# Fitting a minibinder to a cupin domain

The surface this binder covers is a stretch of strands and loops, where aromatic and other nonpolar side chains lie among glutamates and lysines. It belongs to the target, an (S)-ureidoglycine aminohydrolase cupin domain-containing protein from Bacillales. The 63-residue minibinder meets it with an N-terminal loop and two helices.

Target sequence: MIIMFFAKKLTAEEAQQLGVDTWEPWVGEPNKGTWHVEEQEVFYVTDGEVFITVNGEKYHITKDWIVSLAKDLVCEWDCPEFLKKNYKMNHEINLK

Starting binder: QPPGLNAAGLEGVSPEDRVILGAAFALMEYLADNPEVDAELRERLESIARTRIRFLLRRARQQ

Predicted complex (target, then binder):
Amino acid sequence: MIIMFFAKKLTAEEAQQLGVDTWEPWVGEPNKGTWHVEEQEVFYVTDGEVFITVNGEKYHITKDWIVSLAKDLVCEWDCPEFLKKNYKMNHEINLK
Amino acid sequence: QPPGLNAAGLEGVSPEDRVILGAAFALMEYLADNPEVDAELRERLESIARTRIRFLLRRARQQ
Repeated sequence: MIIMFFAKKLTAEEAQQLGVDTWEPWVGEPNKGTWHVEEQEVFYVTDGEVFITVNGEKYHITKDWIVSLAKDLVCEWDCPEFLKKNYKMNHEINLK
Repeated sequence: QPPGLNAAGLEGVSPEDRVILGAAFALMEYLADNPEVDAELRERLESIARTRIRFLLRRARQQ
């Protein structure tokens, strides 16, 4: 089974263990539309928010949340104001 | 992540306010790209930028 998408809020300990503070920083501007994920991405949110809809299920992603999106996932992306995130491409993580 | 800003994200924002909004985002991007910036200065500048961003967007969307 391929997990195409997951999102959850991390504890400080989980974020530290994953080393999210070493990932690439990125600032997202207001943007709404369909996103076809070209390469697997994992990102951790440090500020702001984004809404991601996958198969009709809407996820509200905010500070301390981690998101993993598999290659070729098609989702709806809605960043209403701004998003600050740290991300890494093609990086698999394991959460308990 | 999807590419940058689009027209739907800026609906209702005046041309003058779009310039100010662009400057605020440019500042946030600079701070993200420059980890050596003093921590207190970084927090102050980020607070200014995100406050301006939120204000301009929320005002435009309530028109």

All structures and binding effects here are computed, and only experiments could confirm them. Each variant is built on and compared with the template, meaning the best design so far.

## Helix 1 and the N-terminus

Binder Glu29, in helix 1, rests against target Val27 and lies near the target's own Glu29. What does Glu29→Arg do?

Result: Predicted binding is stronger, and this variant becomes the template. Arg29 keeps the Val27 contact, hydrogen-bonds to that residue's backbone and forms a salt bridge with target Glu29. Turning charge repulsion into attraction is the likely benefit.

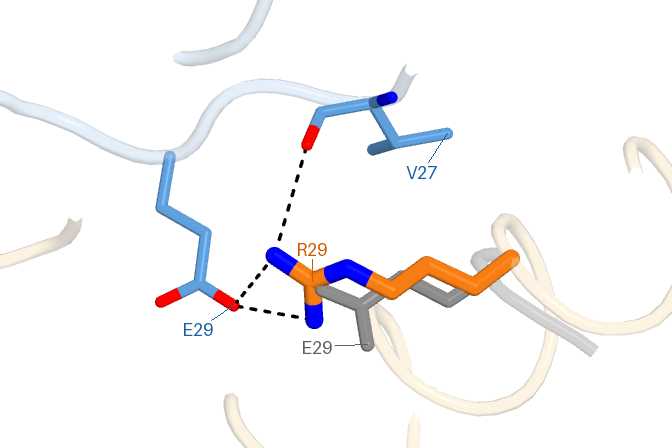
Binder Glu29→Arg beside target Val27 and Glu29, with the old side chain gray, the new one orange and target residues blue. Only one of the repeated predictions is pictured each time, with dashes for its possible hydrogen bonds; a bond that most other predictions lack is treated as absent in the text.

Binder Gln1 touches target Trp26, Lys85 and Tyr87, and hydrogen-bonds to Lys85 and, through its backbone, to target Glu41. How does Gln1→Pro fare?

Result: Predicted affinity is about the same, so the template keeps Gln1. Proline retains the aromatic contacts but loses both hydrogen bonds. Binder Pro2 and Pro3 gain contacts with target Trp26 and Trp35, respectively, which may compensate.

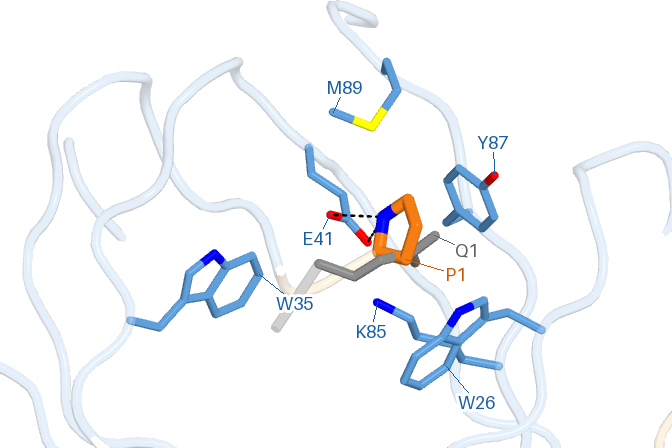
Gln1→Pro among target Trp26, Trp35, Glu41, Lys85 and Tyr87.

Binder Arg29 engages both target Val27 and target Glu29. What follows from Arg29→Gln?

Result: Predicted affinity falls. Glutamine preserves the packing and backbone hydrogen bond at Val27 but loses target Glu29, suggesting that the salt bridge matters in itself.

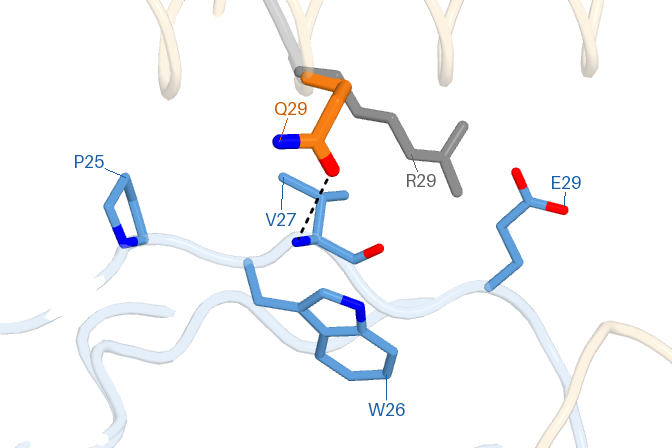
Arg29→Gln near target Pro25, Trp26 and Val27.

## The helical face and the N-terminal loop

Binder Ile53, in helix 2, only grazes target Glu81 and Phe82. What happens with Ile53→His?

Result: The variant severely underperforms in silico, and its placement on the target is uncertain. A polar ring may fit poorly where isoleucine supports the surrounding packing.

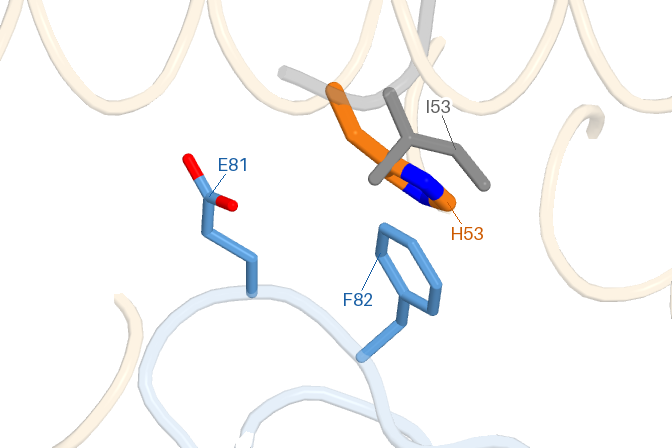
Ile53→His beside target Glu81 and Phe82.

Binder Gly9, in the loop, makes marginal contact with target Pro30. What does adding a methyl group through Gly9→Ala do?

Result: Predicted binding is essentially unchanged, and Gly9 stays. Alanine settles against Pro30, and binder Asn6 gains a hydrogen bond to the backbone of target Lys32. Added contacts need not bring a net gain.

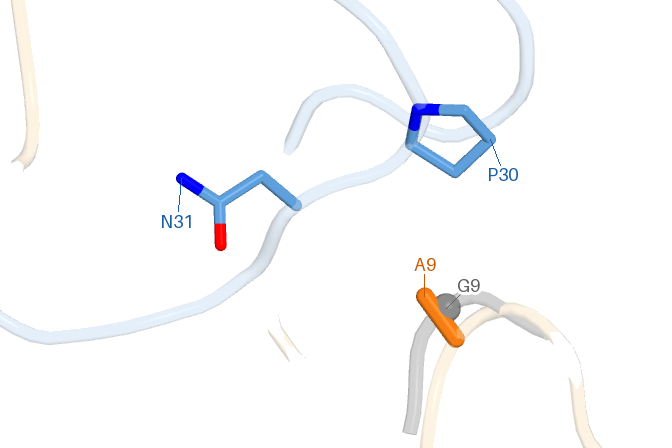
Gly9→Ala near target Pro30 and Asn31.

Binder Gln1 combines aromatic contacts with hydrogen bonds to target Glu41 and Lys85. How does Gln1→Leu compare?

Result: This mutation is expected to reduce affinity. Leucine keeps target Trp26, Tyr87 and Glu41 but loses Lys85. Proline also loses Lys85, without penalty, so that loss alone does not explain the outcome.

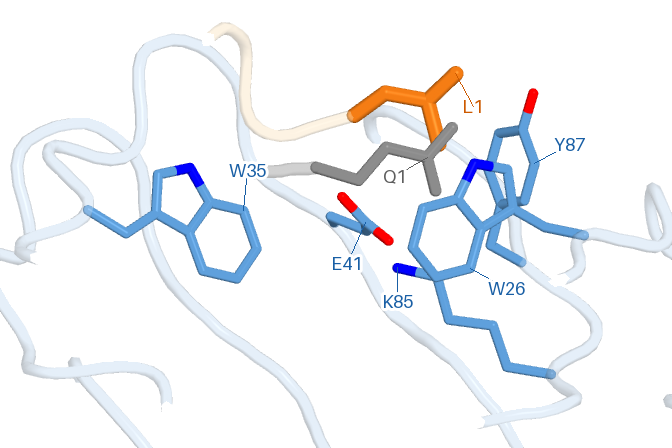
Gln1→Leu among target Trp26, Glu41, Lys85 and Tyr87.

Binder Phe25, in helix 1, nestles among target Val27, Glu29, Pro30 and Phe82. What is the effect of Phe25→Val?

Result: Predicted affinity falls sharply. Valine reaches only target Glu29. Binder Leu21 picks up Pro30, but binder Arg58 loses its salt bridge to target Glu81, and binder Asp33 approaches the like-charged target Glu24. Valine is probably too small to span this patch.

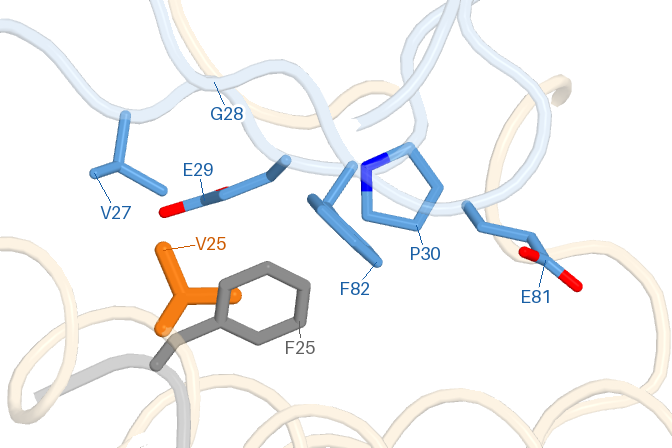
Phe25→Val with target Val27, Glu29, Pro30 and Phe82.

Binder Arg54, in helix 2, lies against target Glu81 and Phe82 and forms a salt bridge with the former. Where does Arg54→Met lead?

Result: Predicted binding is much weaker, with no reliable bound arrangement. Methionine is long and flexible but uncharged, which points to the lost ion pair as a cause.

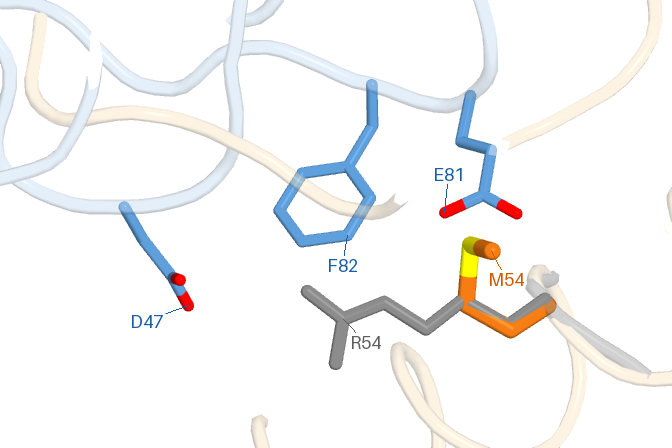
Arg54→Met laid onto the earlier design's pose, with target Asp47, Glu81 and Phe82.

Binder Arg29 reaches the backbone of target Val27 and the charge of target Glu29. What about Arg29→Thr?

Result: The mutation is predicted to destabilize the complex. Threonine merely brushes Val27, apparently too short for the hydrogen bond, and like glutamine it cannot form the salt bridge.

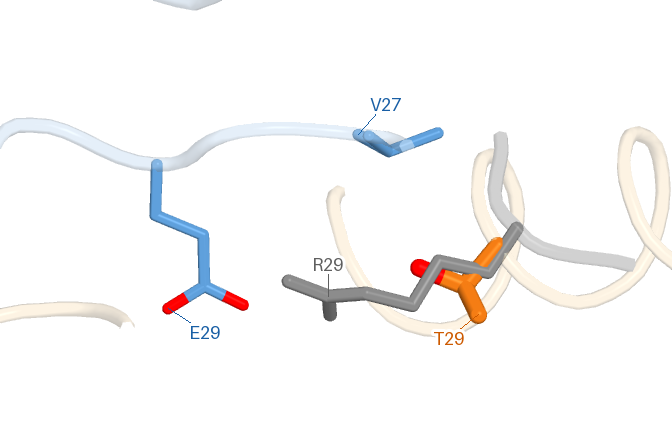
Arg29→Thr beside target Val27 and Glu29.

Binder Ile53 sits just within reach of target Glu81 and Phe82. What comes of trimming it with Ile53→Ala?

Result: Predicted affinity drops steeply. Alanine has no lasting target contact, binder Phe25 loses target Val27, and binder Met28 loses target Phe82 and Lys84. Together with the histidine variant, this suggests that Ile53 helps hold helix 1 in position.

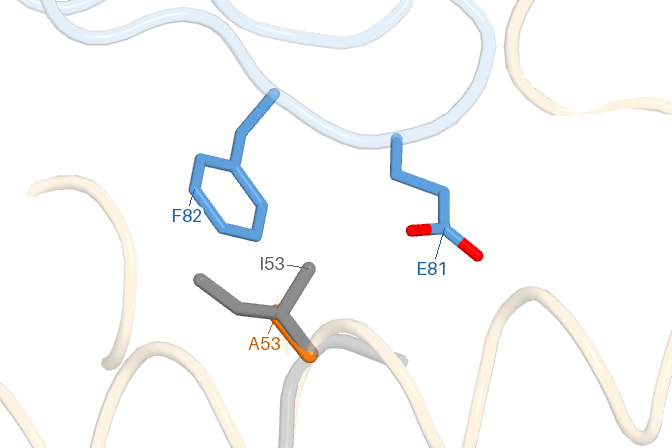
Ile53→Ala near target Glu81 and Phe82.

## The ends of the helices

Binder Arg61, late in helix 2, hydrogen-bonds to the backbone of target Pro80. How does Arg61→Tyr perform?

Result: It underperforms in silico. Tyrosine makes no persistent target contact, perhaps because its rigid ring cannot follow arginine's path to the backbone.

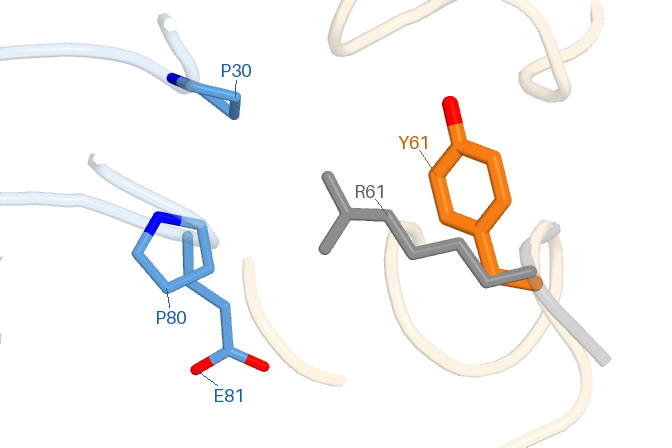
Arg61→Tyr with target Pro30, Pro80 and Glu81.

Binder Leu57, in helix 2, fits against target Pro30 and Glu81. What does Leu57→Trp bring?

Result: The mutation is expected to reduce affinity greatly, and no dependable binding geometry emerges. The indole ring may be too bulky for the space between these target loops.

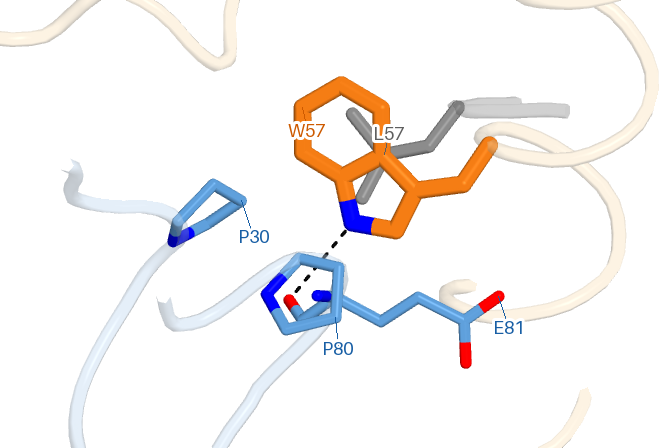
Leu57→Trp beside target Pro30, Pro80 and Glu81.

Binder Arg61 still holds the backbone of target Pro80 in the template. What changes with Arg61→Leu?

Result: Predicted binding is far weaker. The binder adopts a different pose, with leucine against target Glu29. Both replacements lose the Pro80 hydrogen bond, which may help anchor this end of the helix.

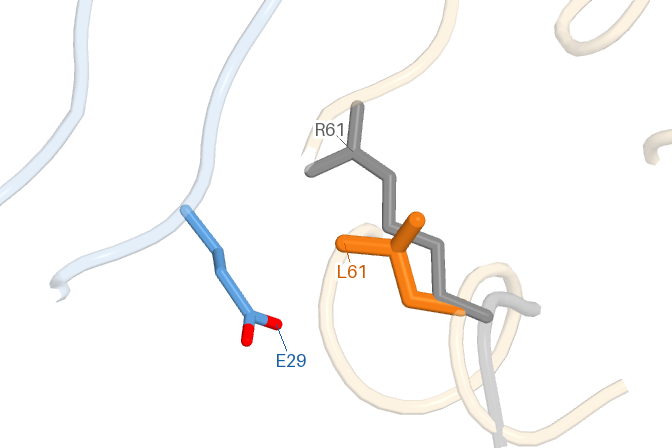
Arg61→Leu near target Glu29, with the old binder laid onto the new pose.

Binder Ala32, late in helix 1, touches target Pro25. How does the complex respond to Ala32→Trp?

Result: The mutation is predicted to destabilize it substantially. Tryptophan keeps Pro25 and adds target Lys84, and binder Asn6 meets target Asn31, but binder Arg29 loses its packing against target Glu29. The large ring may strain the local fit, though these contacts hardly account for so large an effect.

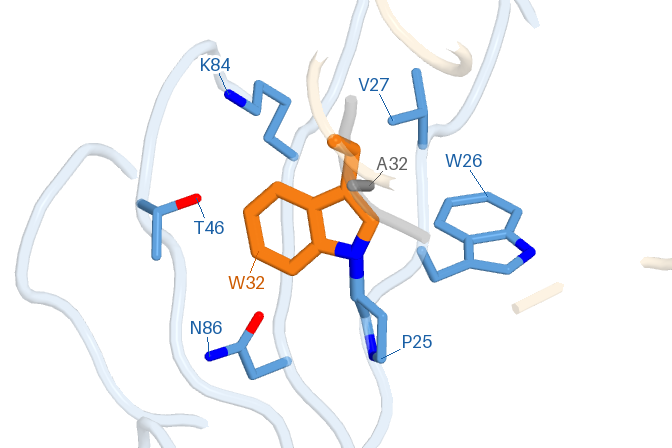
Ala32→Trp among target Pro25, Trp26, Val27 and Lys84.

Binder Leu57 bridges target Pro30 and Glu81. What happens with Leu57→Phe?

Result: The variant underperforms by a wide margin in silico and cannot be placed with confidence. As with tryptophan, an aromatic ring seems a poor match for this space.

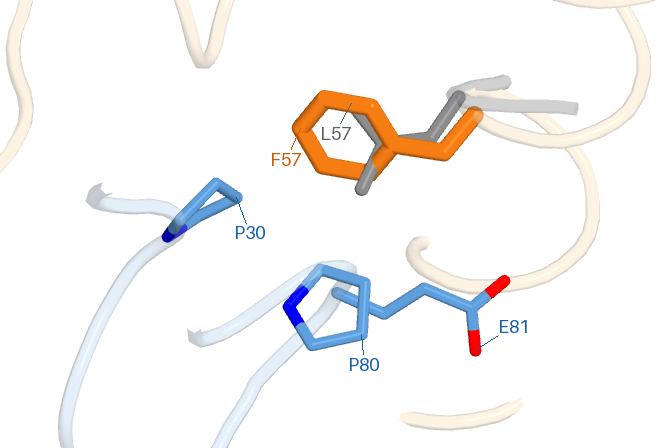
Leu57→Phe with target Pro30, Pro80 and Glu81.

Binder Asp33, in helix 1, only skims target Pro25. What does Asp33→His do?

Result: Predicted affinity rises, and His33 joins Arg29 in the template. Histidine rests on Pro25 and hydrogen-bonds to its backbone. These contacts probably help, as may removing a negative charge near target Glu24.

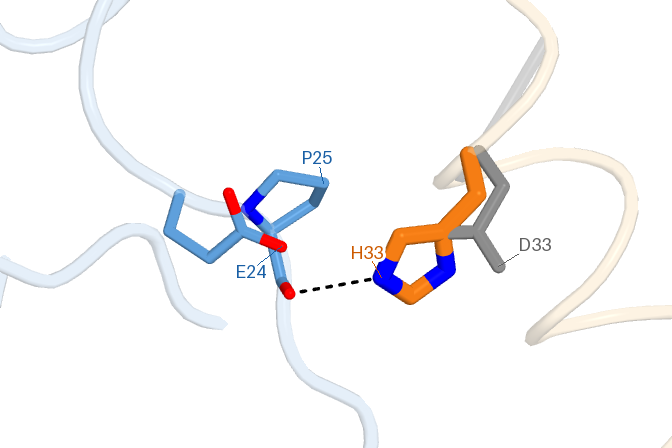
Asp33→His beside target Glu24 and Pro25.

Binder Leu57 touches the acidic target Glu81 as well as Pro30. How does Leu57→Arg fare?

Result: Predicted binding is much weaker. Arginine keeps both contacts and hydrogen-bonds to the backbone of target Pro80, while binder Ile53 gains packing against target Phe82. The contacts do not explain the loss, though all the replacements tried here are larger than leucine.

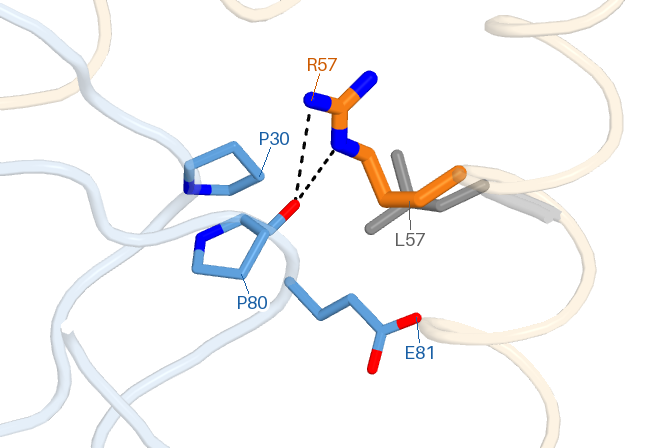
Leu57→Arg near target Pro30, Pro80 and Glu81.

## The N-terminal loop

Binder Gly4 has no consistent contact with the target. What is the effect of Gly4→Ile?

Result: The mutation is expected to enhance affinity and is carried forward. Isoleucine itself only brushes target Asn31, but neighboring binder Leu5 gains a backbone hydrogen bond to Asn31 and packs against target Lys32 and Thr34. Replacing flexible glycine with a branched residue may steady the loop along this strand.

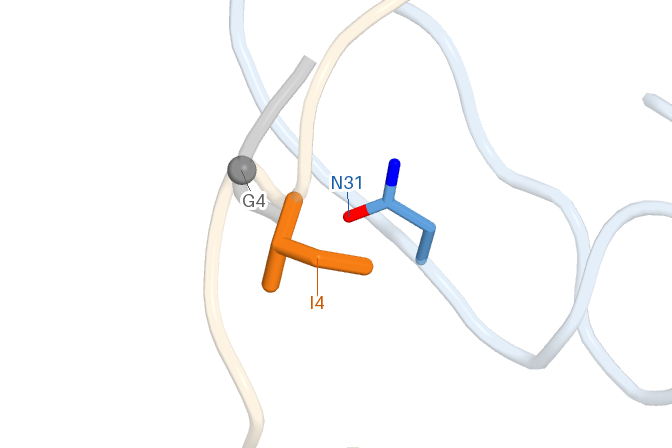
Gly4→Ile beside target Asn31.

## The whole interface

The best design carries Gly4→Ile/Glu29→Arg/Asp33→His. It far outperforms the starting binder in silico, and its interface is predicted with confidence.

Final binder: QPPILNAAGLEGVSPEDRVILGAAFALMRYLAHNPEVDAELRERLESIARTRIRFLLRRARQQ

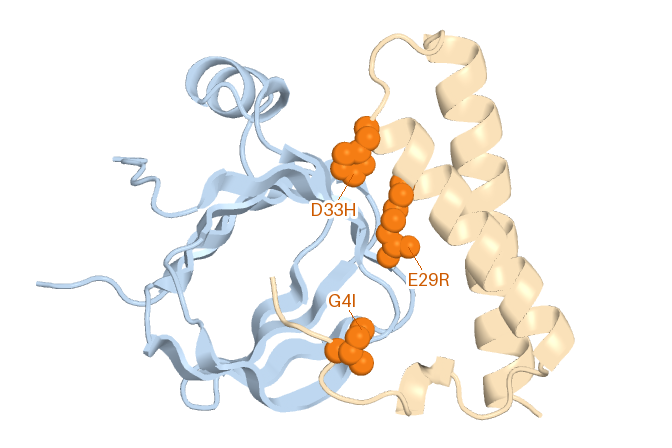
The final complex, with the target pale blue, the binder pale orange and side chains that differ from the start as orange spheres.

The predictions favor a closely fitted nonpolar center on the binder: aromatic Phe25 against target Val27, Pro30 and Phe82, compact Leu57 between the target loops, and Ile53 as a likely support. Around it they favor long, positive side chains, with Arg29 paired to target Glu29, Arg54 to target Glu81, and Arg61 reaching the backbone of target Pro80.

At the edges, the predictions prefer binder His33, which can both pack and hydrogen-bond at target Pro25, and Ile4, which appears to seat its neighbor. Binder position 1 accepts glutamine or proline more readily than leucine, and position 9 takes glycine or alanine.

They disfavor shrinking binder Phe25, making Ile53 smaller or polar, putting bulky residues at 32 or 57, and replacing the arginines at 29, 54 or 61 with neutral side chains. An acidic residue facing target Glu29 is likewise expected to cost affinity.